The target is a STAS domain-containing protein from Phycisphaerae.

Target sequence: MQPDSTGQSMFVTPRVEGRCLTLRLRGPSINERESFIITTEAAKSIEAADDVCAFLVLDMQEISFISSMGIGMLLDLRKRATARKMKIVLANVGDQLNTLLSIVKLEKLLSVCNSERDLKRALR

Starting minibinder sequence: DEEREFAEALKSLSKRDRAEIRRSAESFVREMDRNGDDDDDIMERFMRILDRLFRILRRLRRRRRRRRR

This is the structural model for those sequences.
Amino acid sequence: MQPDSTGQSMFVTPRVEGRCLTLRLRGPSINERESFIITTEAAKSIEAADDVCAFLVLDMQEISFISSMGIGMLLDLRKRATARKMKIVLANVGDQLNTLLSIVKLEKLLSVCNSERDLKRALR
Amino acid sequence: DEEREFAEALKSLSKRDRAEIRRSAESFVREMDRNGDDDDDIMERFMRILDRLFRILRRLRRRRRRRRR
């Protein structure tokens, strides 16, 4: 499926508000194929971001399952954000994914925010 | 249903398996802090830890399906 006329893809929906580049990842599952496409599309948005952007927010509200390759994708996006001096934040992470991230200790590398209050705190 | 079964397998992870995965993951986080994000070897080792975790989870899902009668 090709992107729509606004340039949005079927796997990543970007939005810029202030200092935040927010990417909604389309779900429900992120396996190997989705990981590759999301990485490619997110990289374009990250590299095109205005220098005032200090945060990369991944909106995970549609995601209910992620594979090992999908986790690798998250780490790659963190690397790309760091290269642009942006802090990565995961928003709206479901209980299953949150448990998985905790088991593998990735909450230390990826800021997980599941409320507007947590998000405001992370974005200061 | 498969997402529910995955979540239940996560909860069924034994103390031993959880501790082993956690210890390995902590080592990875320390190496990332020291060497930065560019080390493909560190990432490859972490991906092997993840693959092991997902194999355990698939096995636990099969065991739960077998017992669901």
């Amino acid at each position: 499926m090709q992107p729509d006329s606004t340039g949005q893809s079927m796997f990543v929906t970007p939005r810029v508000e202030g200092r935040c580049l927010t990417l909604r990842l389309r779900g429900p599952s992120i396996n190997e194929r989705e990981s590759f496409i999301i990485t490619t599309e997110a990289a374009k948005s990250i590299e095109a971001a205005d220098d005032v952007c200090a945060f990369l927010v991944l909106d995970m509200q549609e995601i209910s399952f992620i594979s090992s390759m999908g986790i690798g994708m998250l780490l790659d996006l963190r690397k790309r954000a760091t290269a642009r001096k942006m802090k990565i934040v995961l928003a709206n992470v479901g209980d299953q994914l949150n448990t998985l991230l905790s088991i593998v200790k990735l909450e230390k590398l990826l800021s997980v925010c599941n409320s507007e209050r947590d998000l405001k705190r992370a974005l200061r | 249903d498969e997402e529910r079964e995955f979540a239940e397998a996560l909860k069924s992870l034994s103390k031993r398996d959880r501790a082993e995965i956690r210890r390995s993951a902590e080592s990875f986080v320390r190496e990332m802090d020291r060497n930065g994000d560019d080390d493909d070897d560190i990432m490859e080792r972490f991906m092997r830890i993840l693959d092991r975790l997902f194999r355990i989870l698939r096995r636990l899902r099969r065991r739960r399906r077998r017992r669901r009668r």

All structures and effects described here are computed predictions, evaluated at the binding interface rather than measured.

The first design mutates binder isoleucine 21 to leucine, glutamate 26 to glutamine and phenylalanine 54 to leucine. Ile21 grazes target Ile103 and Val104, Glu26 rests on target Lys105, and Phe54 covers target Ile66, Ser67, Ser68 and Leu100. The calculation strongly disfavors the combination and finds no reliable binding pose. Shrinking the well-connected Phe54 is a plausible but unisolated cause. The starting sequence remains the template for further mutation.

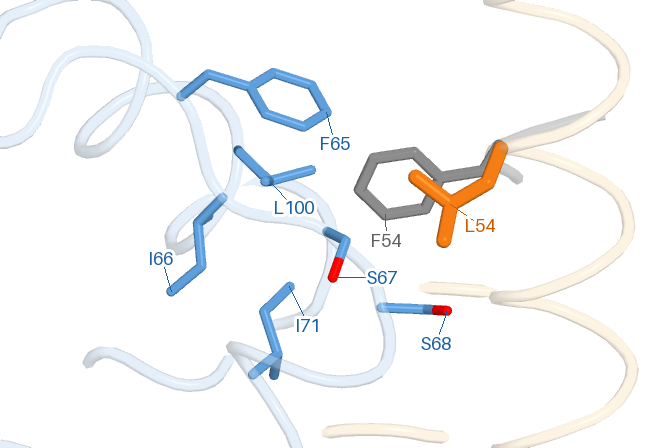
Phenylalanine 54 to leucine, overlaid on the template's pose near target Phe65 to Ser68 and Leu100, with the old side chain gray, the new one orange and target residues blue. These views use one predicted model apiece and draw its polar contacts as dashes; the text follows the consensus of the predictions, so the two can differ.

The next design changes glutamate 3 to leucine, arginine 18 to lysine and alanine 25 to isoleucine. Glu3 touches target Ser64 and makes a backbone hydrogen bond with target Gln96, Arg18 brushes target Ile103, and Ala25 sits against target Val104 and Lys105. The predicted loss is large, again without a dependable pose. Isoleucine may be too bulky for the space alanine occupies, though the other mutations could be responsible.

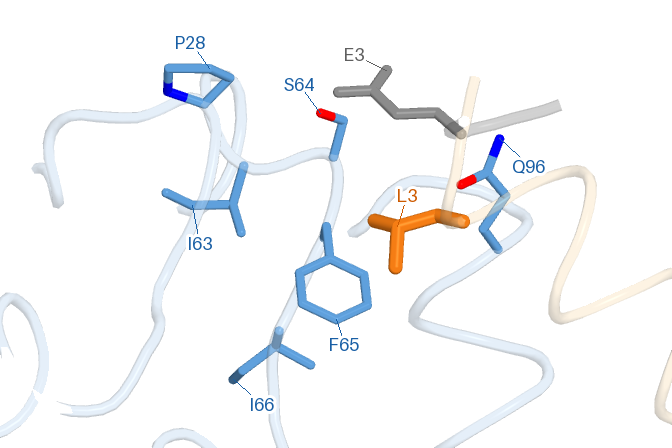
Glutamate 3 to leucine, overlaid on the template's pose near target Ser64, Phe65 and Gln96.

Phenylalanine 6 to leucine, aspartate 37 to glutamate and leucine 53 to lysine come together. Phe6 leans on target Phe65, Asp37 forms a salt bridge with target Arg78, and Leu53 skims target Leu100, Ile103 and Val104. This set is predicted to be severely damaging, and its placement is uncertain. Removing an aromatic contact or putting a charge beside hydrophobic residues could each contribute.

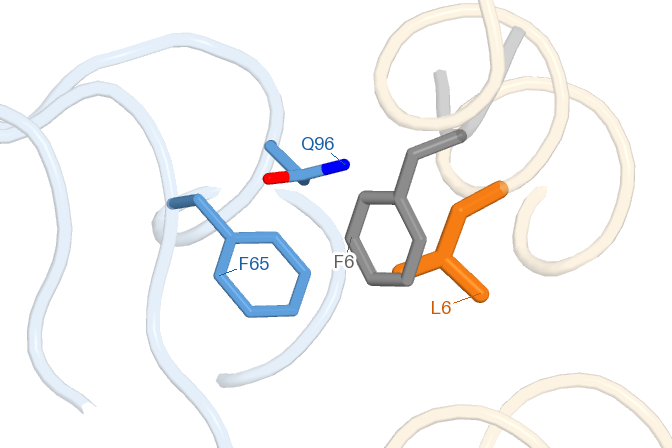
Phenylalanine 6 to leucine, with target Phe65 and Gln96.

Phenylalanine 46 to tyrosine alters a third-helix residue that packs against target Leu75, Val104 and Leu106. The calculation favors it, and it becomes the template. Tyr46 keeps the leucine contacts and hydrogen-bonds to the backbone of target Val104. The added hydroxyl probably supplies a polar anchor while the ring continues to cover hydrophobic surface.

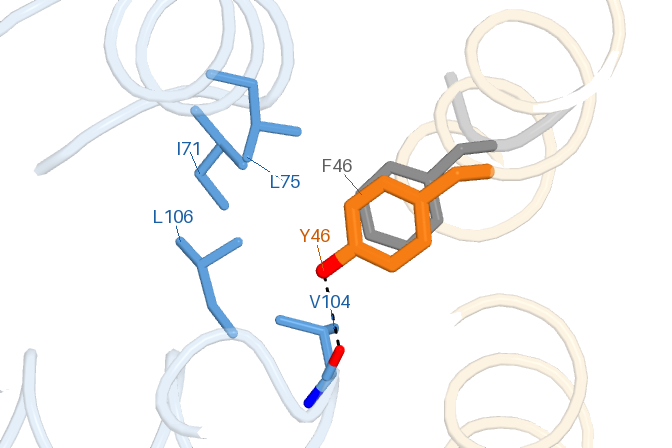
Phenylalanine 46 to tyrosine, with target Ile71, Leu75, Val104 and Leu106.

Another design combines aspartate 38 to asparagine, methionine 47 to leucine and phenylalanine 54 to tyrosine. Asp38 lies at the edge of target Lys79, Met47 packs on target Gly72, and Phe54 spans target Phe65 to Ser68, Ile71 and Leu100. The result is a predicted loss. Asn38 stays peripheral, Leu47 hardly reaches Gly72, and Tyr54 gains a hydrogen bond to the target's Ile66 backbone but loses Phe65. Poorer packing may outweigh both that bond and a new salt bridge from binder Glu26 to target Lys105.

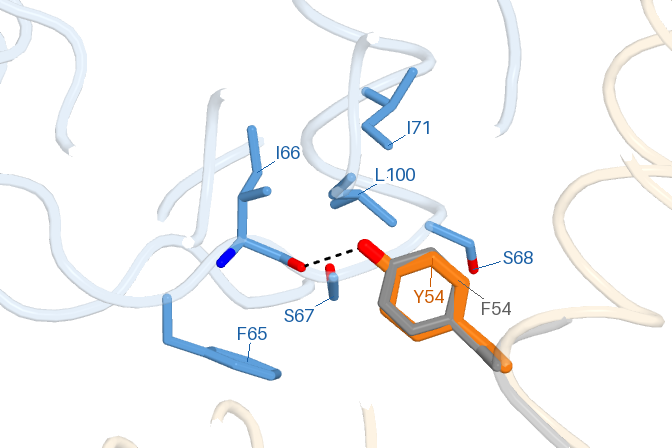
Phenylalanine 54 to tyrosine, with target Phe65 to Ser68, Ile71 and Leu100.

Alanine 7 to tyrosine is joined by valine 29 to alanine and arginine 30 to aspartate. Ala7 touches target Gln96, Val29 meets target Lys105, Lys108 and Leu109, and Arg30 has no consistent partner. The trio is predicted to be advantageous and is carried into the template. Tyr7 adds packing on target Leu97 and a hydrogen bond to the target's Ser64 backbone. Ala29 retains Lys108 and Leu109, while Asp30 forms a salt bridge with Lys108. Wider coverage and a better charge match may both help.

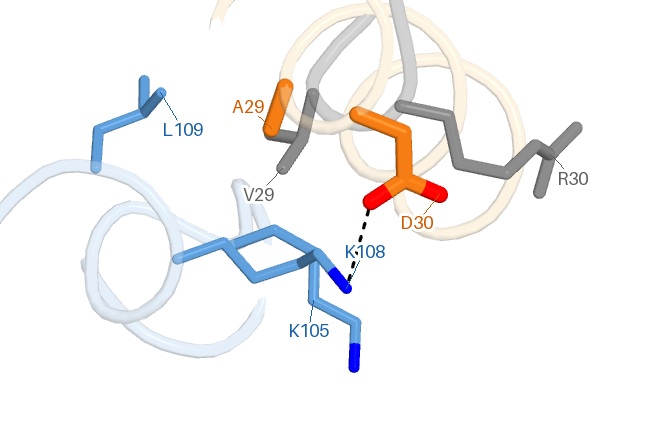
Valine 29 to alanine and arginine 30 to aspartate, with target Lys105, Lys108 and Leu109.

The following design makes phenylalanine 6 to histidine, aspartate 37 to asparagine and tyrosine 46 to tryptophan. Phe6 contacts target Phe65 and Leu100, Asp37 pairs with target Arg78, and Tyr46 packs on target Leu75 and Leu109 while bonding to the Val104 backbone. A large loss is predicted. His6 keeps only Phe65, Asn37 loses its partner, and Trp46 touches more residues but gives up the hydrogen bond. Binder Tyr7 also loses its backbone bond. Extra bulk seems a poor substitute for these polar interactions.

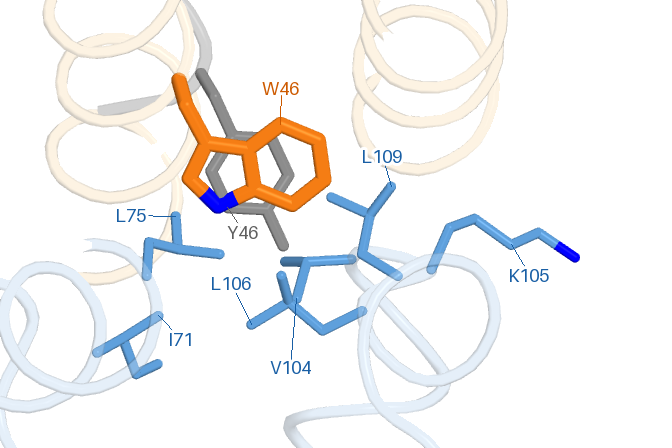
Tyrosine 46 to tryptophan, with target Ile71, Leu75 and Val104 to Leu106.

Leucine 50 to phenylalanine enlarges a side chain lying against target Ser68, Ile71 and Val104. It is disfavored by the calculation. Phe50 loses Ser68, and neighboring binder Phe54 loses target Phe65, suggesting that the ring crowds this part of the interface.

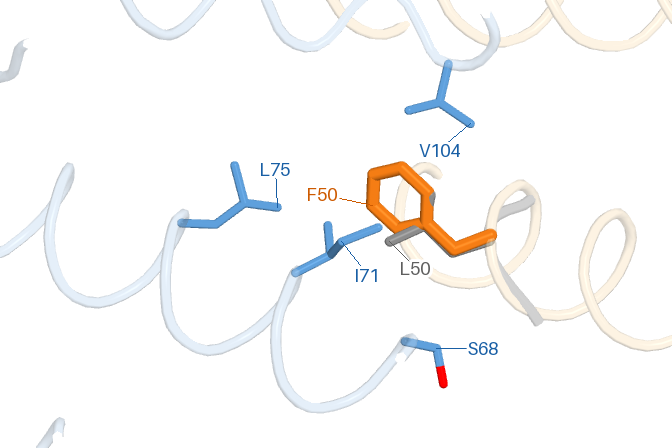
Leucine 50 to phenylalanine, with target Ser68, Ile71, Leu75 and Val104.

Arginine 18 to leucine removes a charge from a residue now packed against target Ile103. The mutation is predicted to be tolerated, without benefit, so the template stands. Leu18 makes the same contact, which presumably needs only a stretch of hydrocarbon.

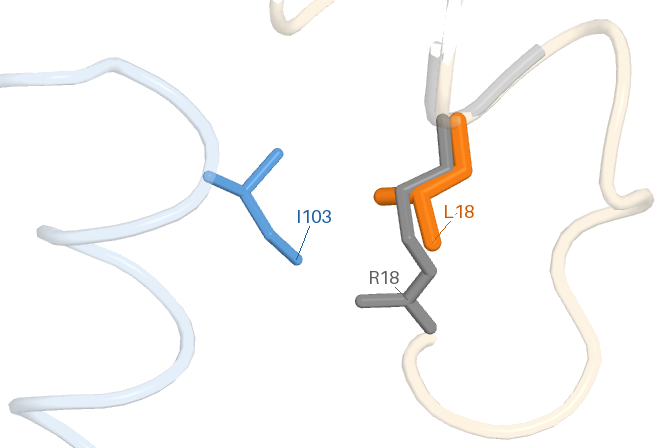
Arginine 18 to leucine, with target Ile103.

Leucine 53 to tyrosine acts where the binder only lightly touches target Leu100, Ile103 and Val104. The calculation disfavors it. Tyr53 packs on all three and hydrogen-bonds to the Leu100 backbone, although binder Tyr7 loses target Leu97. These mostly richer contacts do not explain the loss.

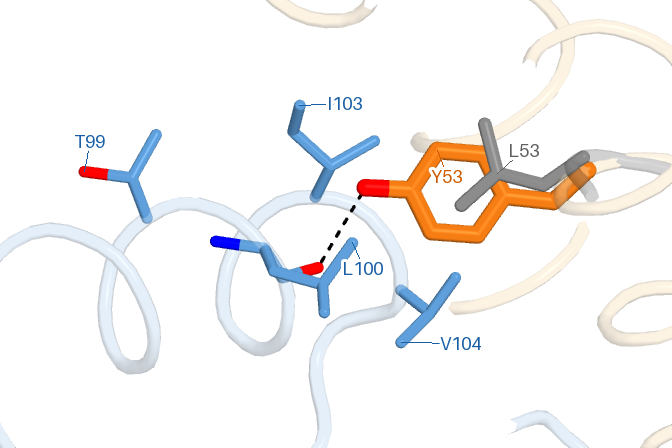
Leucine 53 to tyrosine, with target Thr99, Leu100, Ile103 and Val104.

Glutamate 26 to glutamine returns, alongside aspartate 30 to glutamine and tyrosine 46 to glutamine. Both acids form salt bridges with target Lys108, and Tyr46 holds target Leu75, Leu109 and the Val104 backbone. The design is predicted to be highly damaging, and no trustworthy pose emerges. Removing both charges and the aromatic anchor probably strips away too much at once.

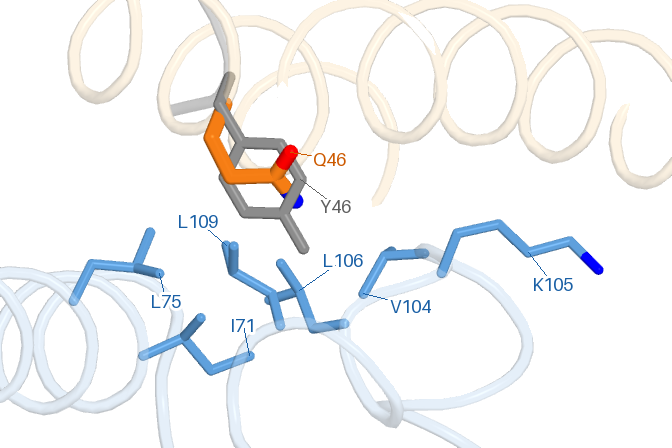
Tyrosine 46 to glutamine, with target Ile71, Leu75, Val104 and Leu109.

Arginine 22 to lysine swaps a residue whose positive charge sits close to target Lys105. The prediction is essentially unchanged, and the template keeps arginine. Lys22 packs on target Ile103 and Lys105, but it is still positive, which may explain why little is gained.

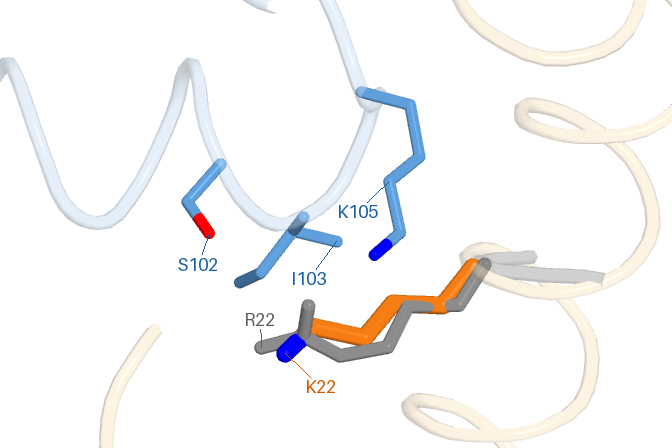
Arginine 22 to lysine, with target Ser102, Ile103 and Lys105.

Aspartate 40 to asparagine neutralizes the binder's salt-bridge partner for target Lys79. The calculation treats it as neutral, and it is not adopted. Asn40 hydrogen-bonds to the same lysine, so a polar partner appears sufficient here.

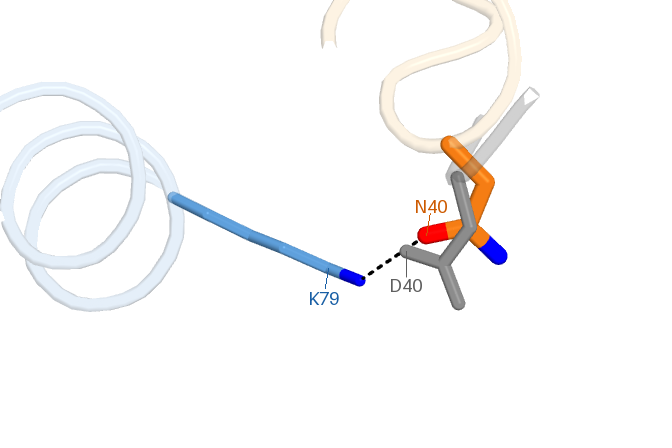
Aspartate 40 to asparagine, with target Lys79.

A further design combines isoleucine 21 to tryptophan, leucine 50 to phenylalanine and aspartate 51 to glutamine. Ile21 rests on target Ile103, Leu50 contacts target Ser68, Ile71 and Val104, and Asp51 hydrogen-bonds to Ser68. It is strongly disfavored. Trp21 finds no additional partner, Phe50 again loses Ser68, and Gln51 only brushes that serine. The predicted loss exceeds that of Phe50 alone, implicating the missing hydrogen bond, the bulky tryptophan or both.

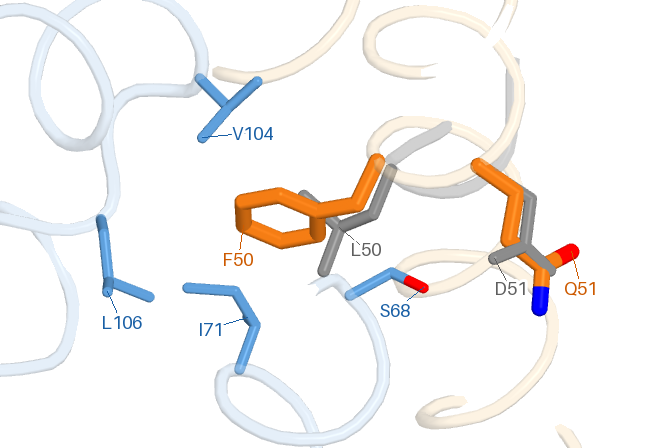
Leucine 50 to phenylalanine and aspartate 51 to glutamine, with target Ser68, Ile71 and Val104.

Tyrosine 7 to asparagine shortens the residue that packs on target Gln96 and Leu97 and bonds to the Ser64 backbone. This is predicted to be damaging. Asn7 reaches only Gln96, and binder Glu3 loses its hydrogen bond to target Ser29. Tyrosine's length and ring likely help seat the first helix.

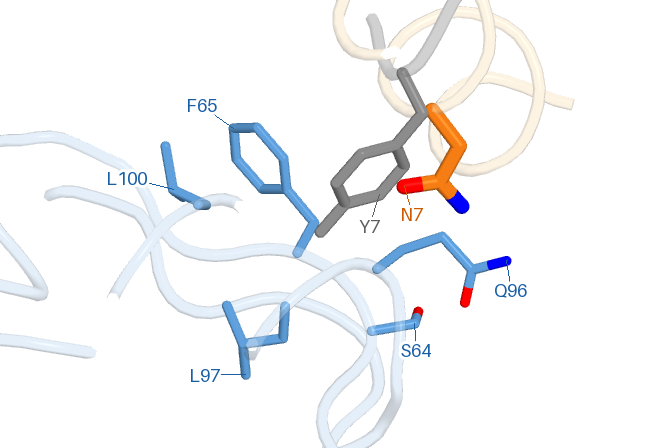
Tyrosine 7 to asparagine, with target Ser64, Phe65, Gln96 and Leu97.

Glutamate 26 to proline replaces a second-helix residue that lies against target Lys105 and forms a salt bridge with target Lys108. The calculation returns a large loss. Pro26 retains only Lys105, and the bridge from binder Asp37 to target Arg78 also disappears. The lost charge and proline's tendency to distort helices probably both matter.

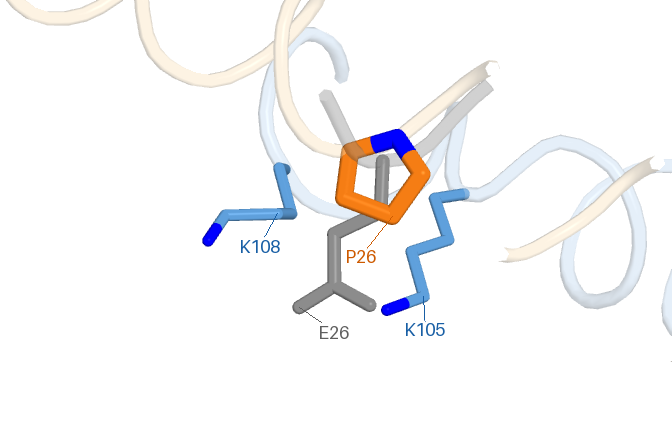
Glutamate 26 to proline, with target Lys105 and Lys108.

Phenylalanine 6 to tyrosine is combined with aspartate 33 to isoleucine and leucine 50 to valine. Phe6 touches target Phe65 and Leu100, Asp33 pairs with target Arg78, and Leu50 meets target Ser68, Ile71 and Val104. The combination is a predicted gain and becomes the template. Tyr6 keeps Phe65, Ile33 trades the salt bridge for packing on target Lys108, and Val50 preserves all of leucine's partners. Binder Tyr7, Leu53 and Phe54 gain contacts with target Phe65, Ile103 and Ile71, respectively. The smaller valine may let the helices settle closer, but its contribution is not isolated.

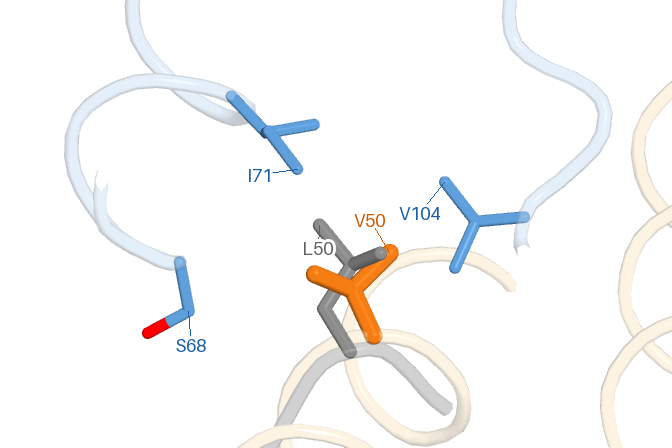
Leucine 50 to valine, with target Ser68, Ile71 and Val104.

This template is the best design overall, strongly favored over the start and with a confidently predicted interface. It carries Tyr6, Tyr7, Ala29, Asp30, Ile33, Tyr46 and Val50.

Final sequence: DEEREYYEALKSLSKRDRAEIRRSAESFADEMIRNGDDDDDIMERYMRIVDRLFRILRRLRRRRRRRRR

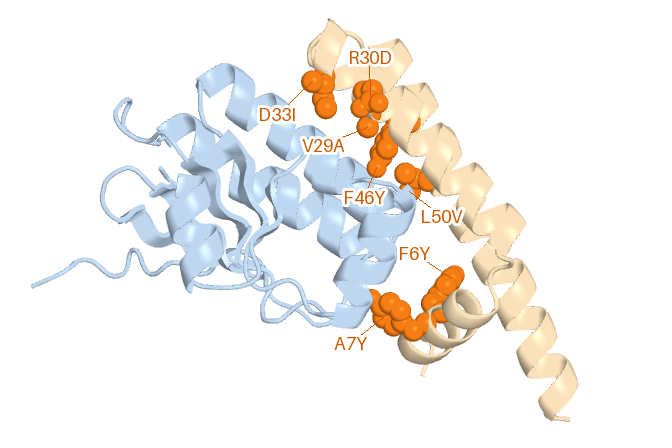
The final complex, with the target pale blue, the binder pale orange and side chains that differ from the start as orange spheres.

The predictions favor a binder that covers the target's hydrophobic Phe65, Ile71, Leu75, Leu100, Ile103, Val104 and Leu109 with closely fitting side chains. The clearest preferences are tyrosines at binder positions 7 and 46, which combine ring packing with hydrogen bonds to the target backbone. Position 50 suits a modest aliphatic residue. Grouped mutations more tentatively support phenylalanine or tyrosine at 6, phenylalanine at 54, methionine at 47 and small residues at 25 and 29.

Around this core, the predictions favor acids at binder positions 26 and 30 for target Lys108, with weaker evidence for Asp37 facing target Arg78 and Asp51 facing target Ser68. Binder positions 18, 22 and 40 tolerate the substitutions tried. The changes to avoid are phenylalanine at 50, tyrosine at 53, proline at 26, shortening Tyr7 to asparagine, and removing several anchoring interactions together.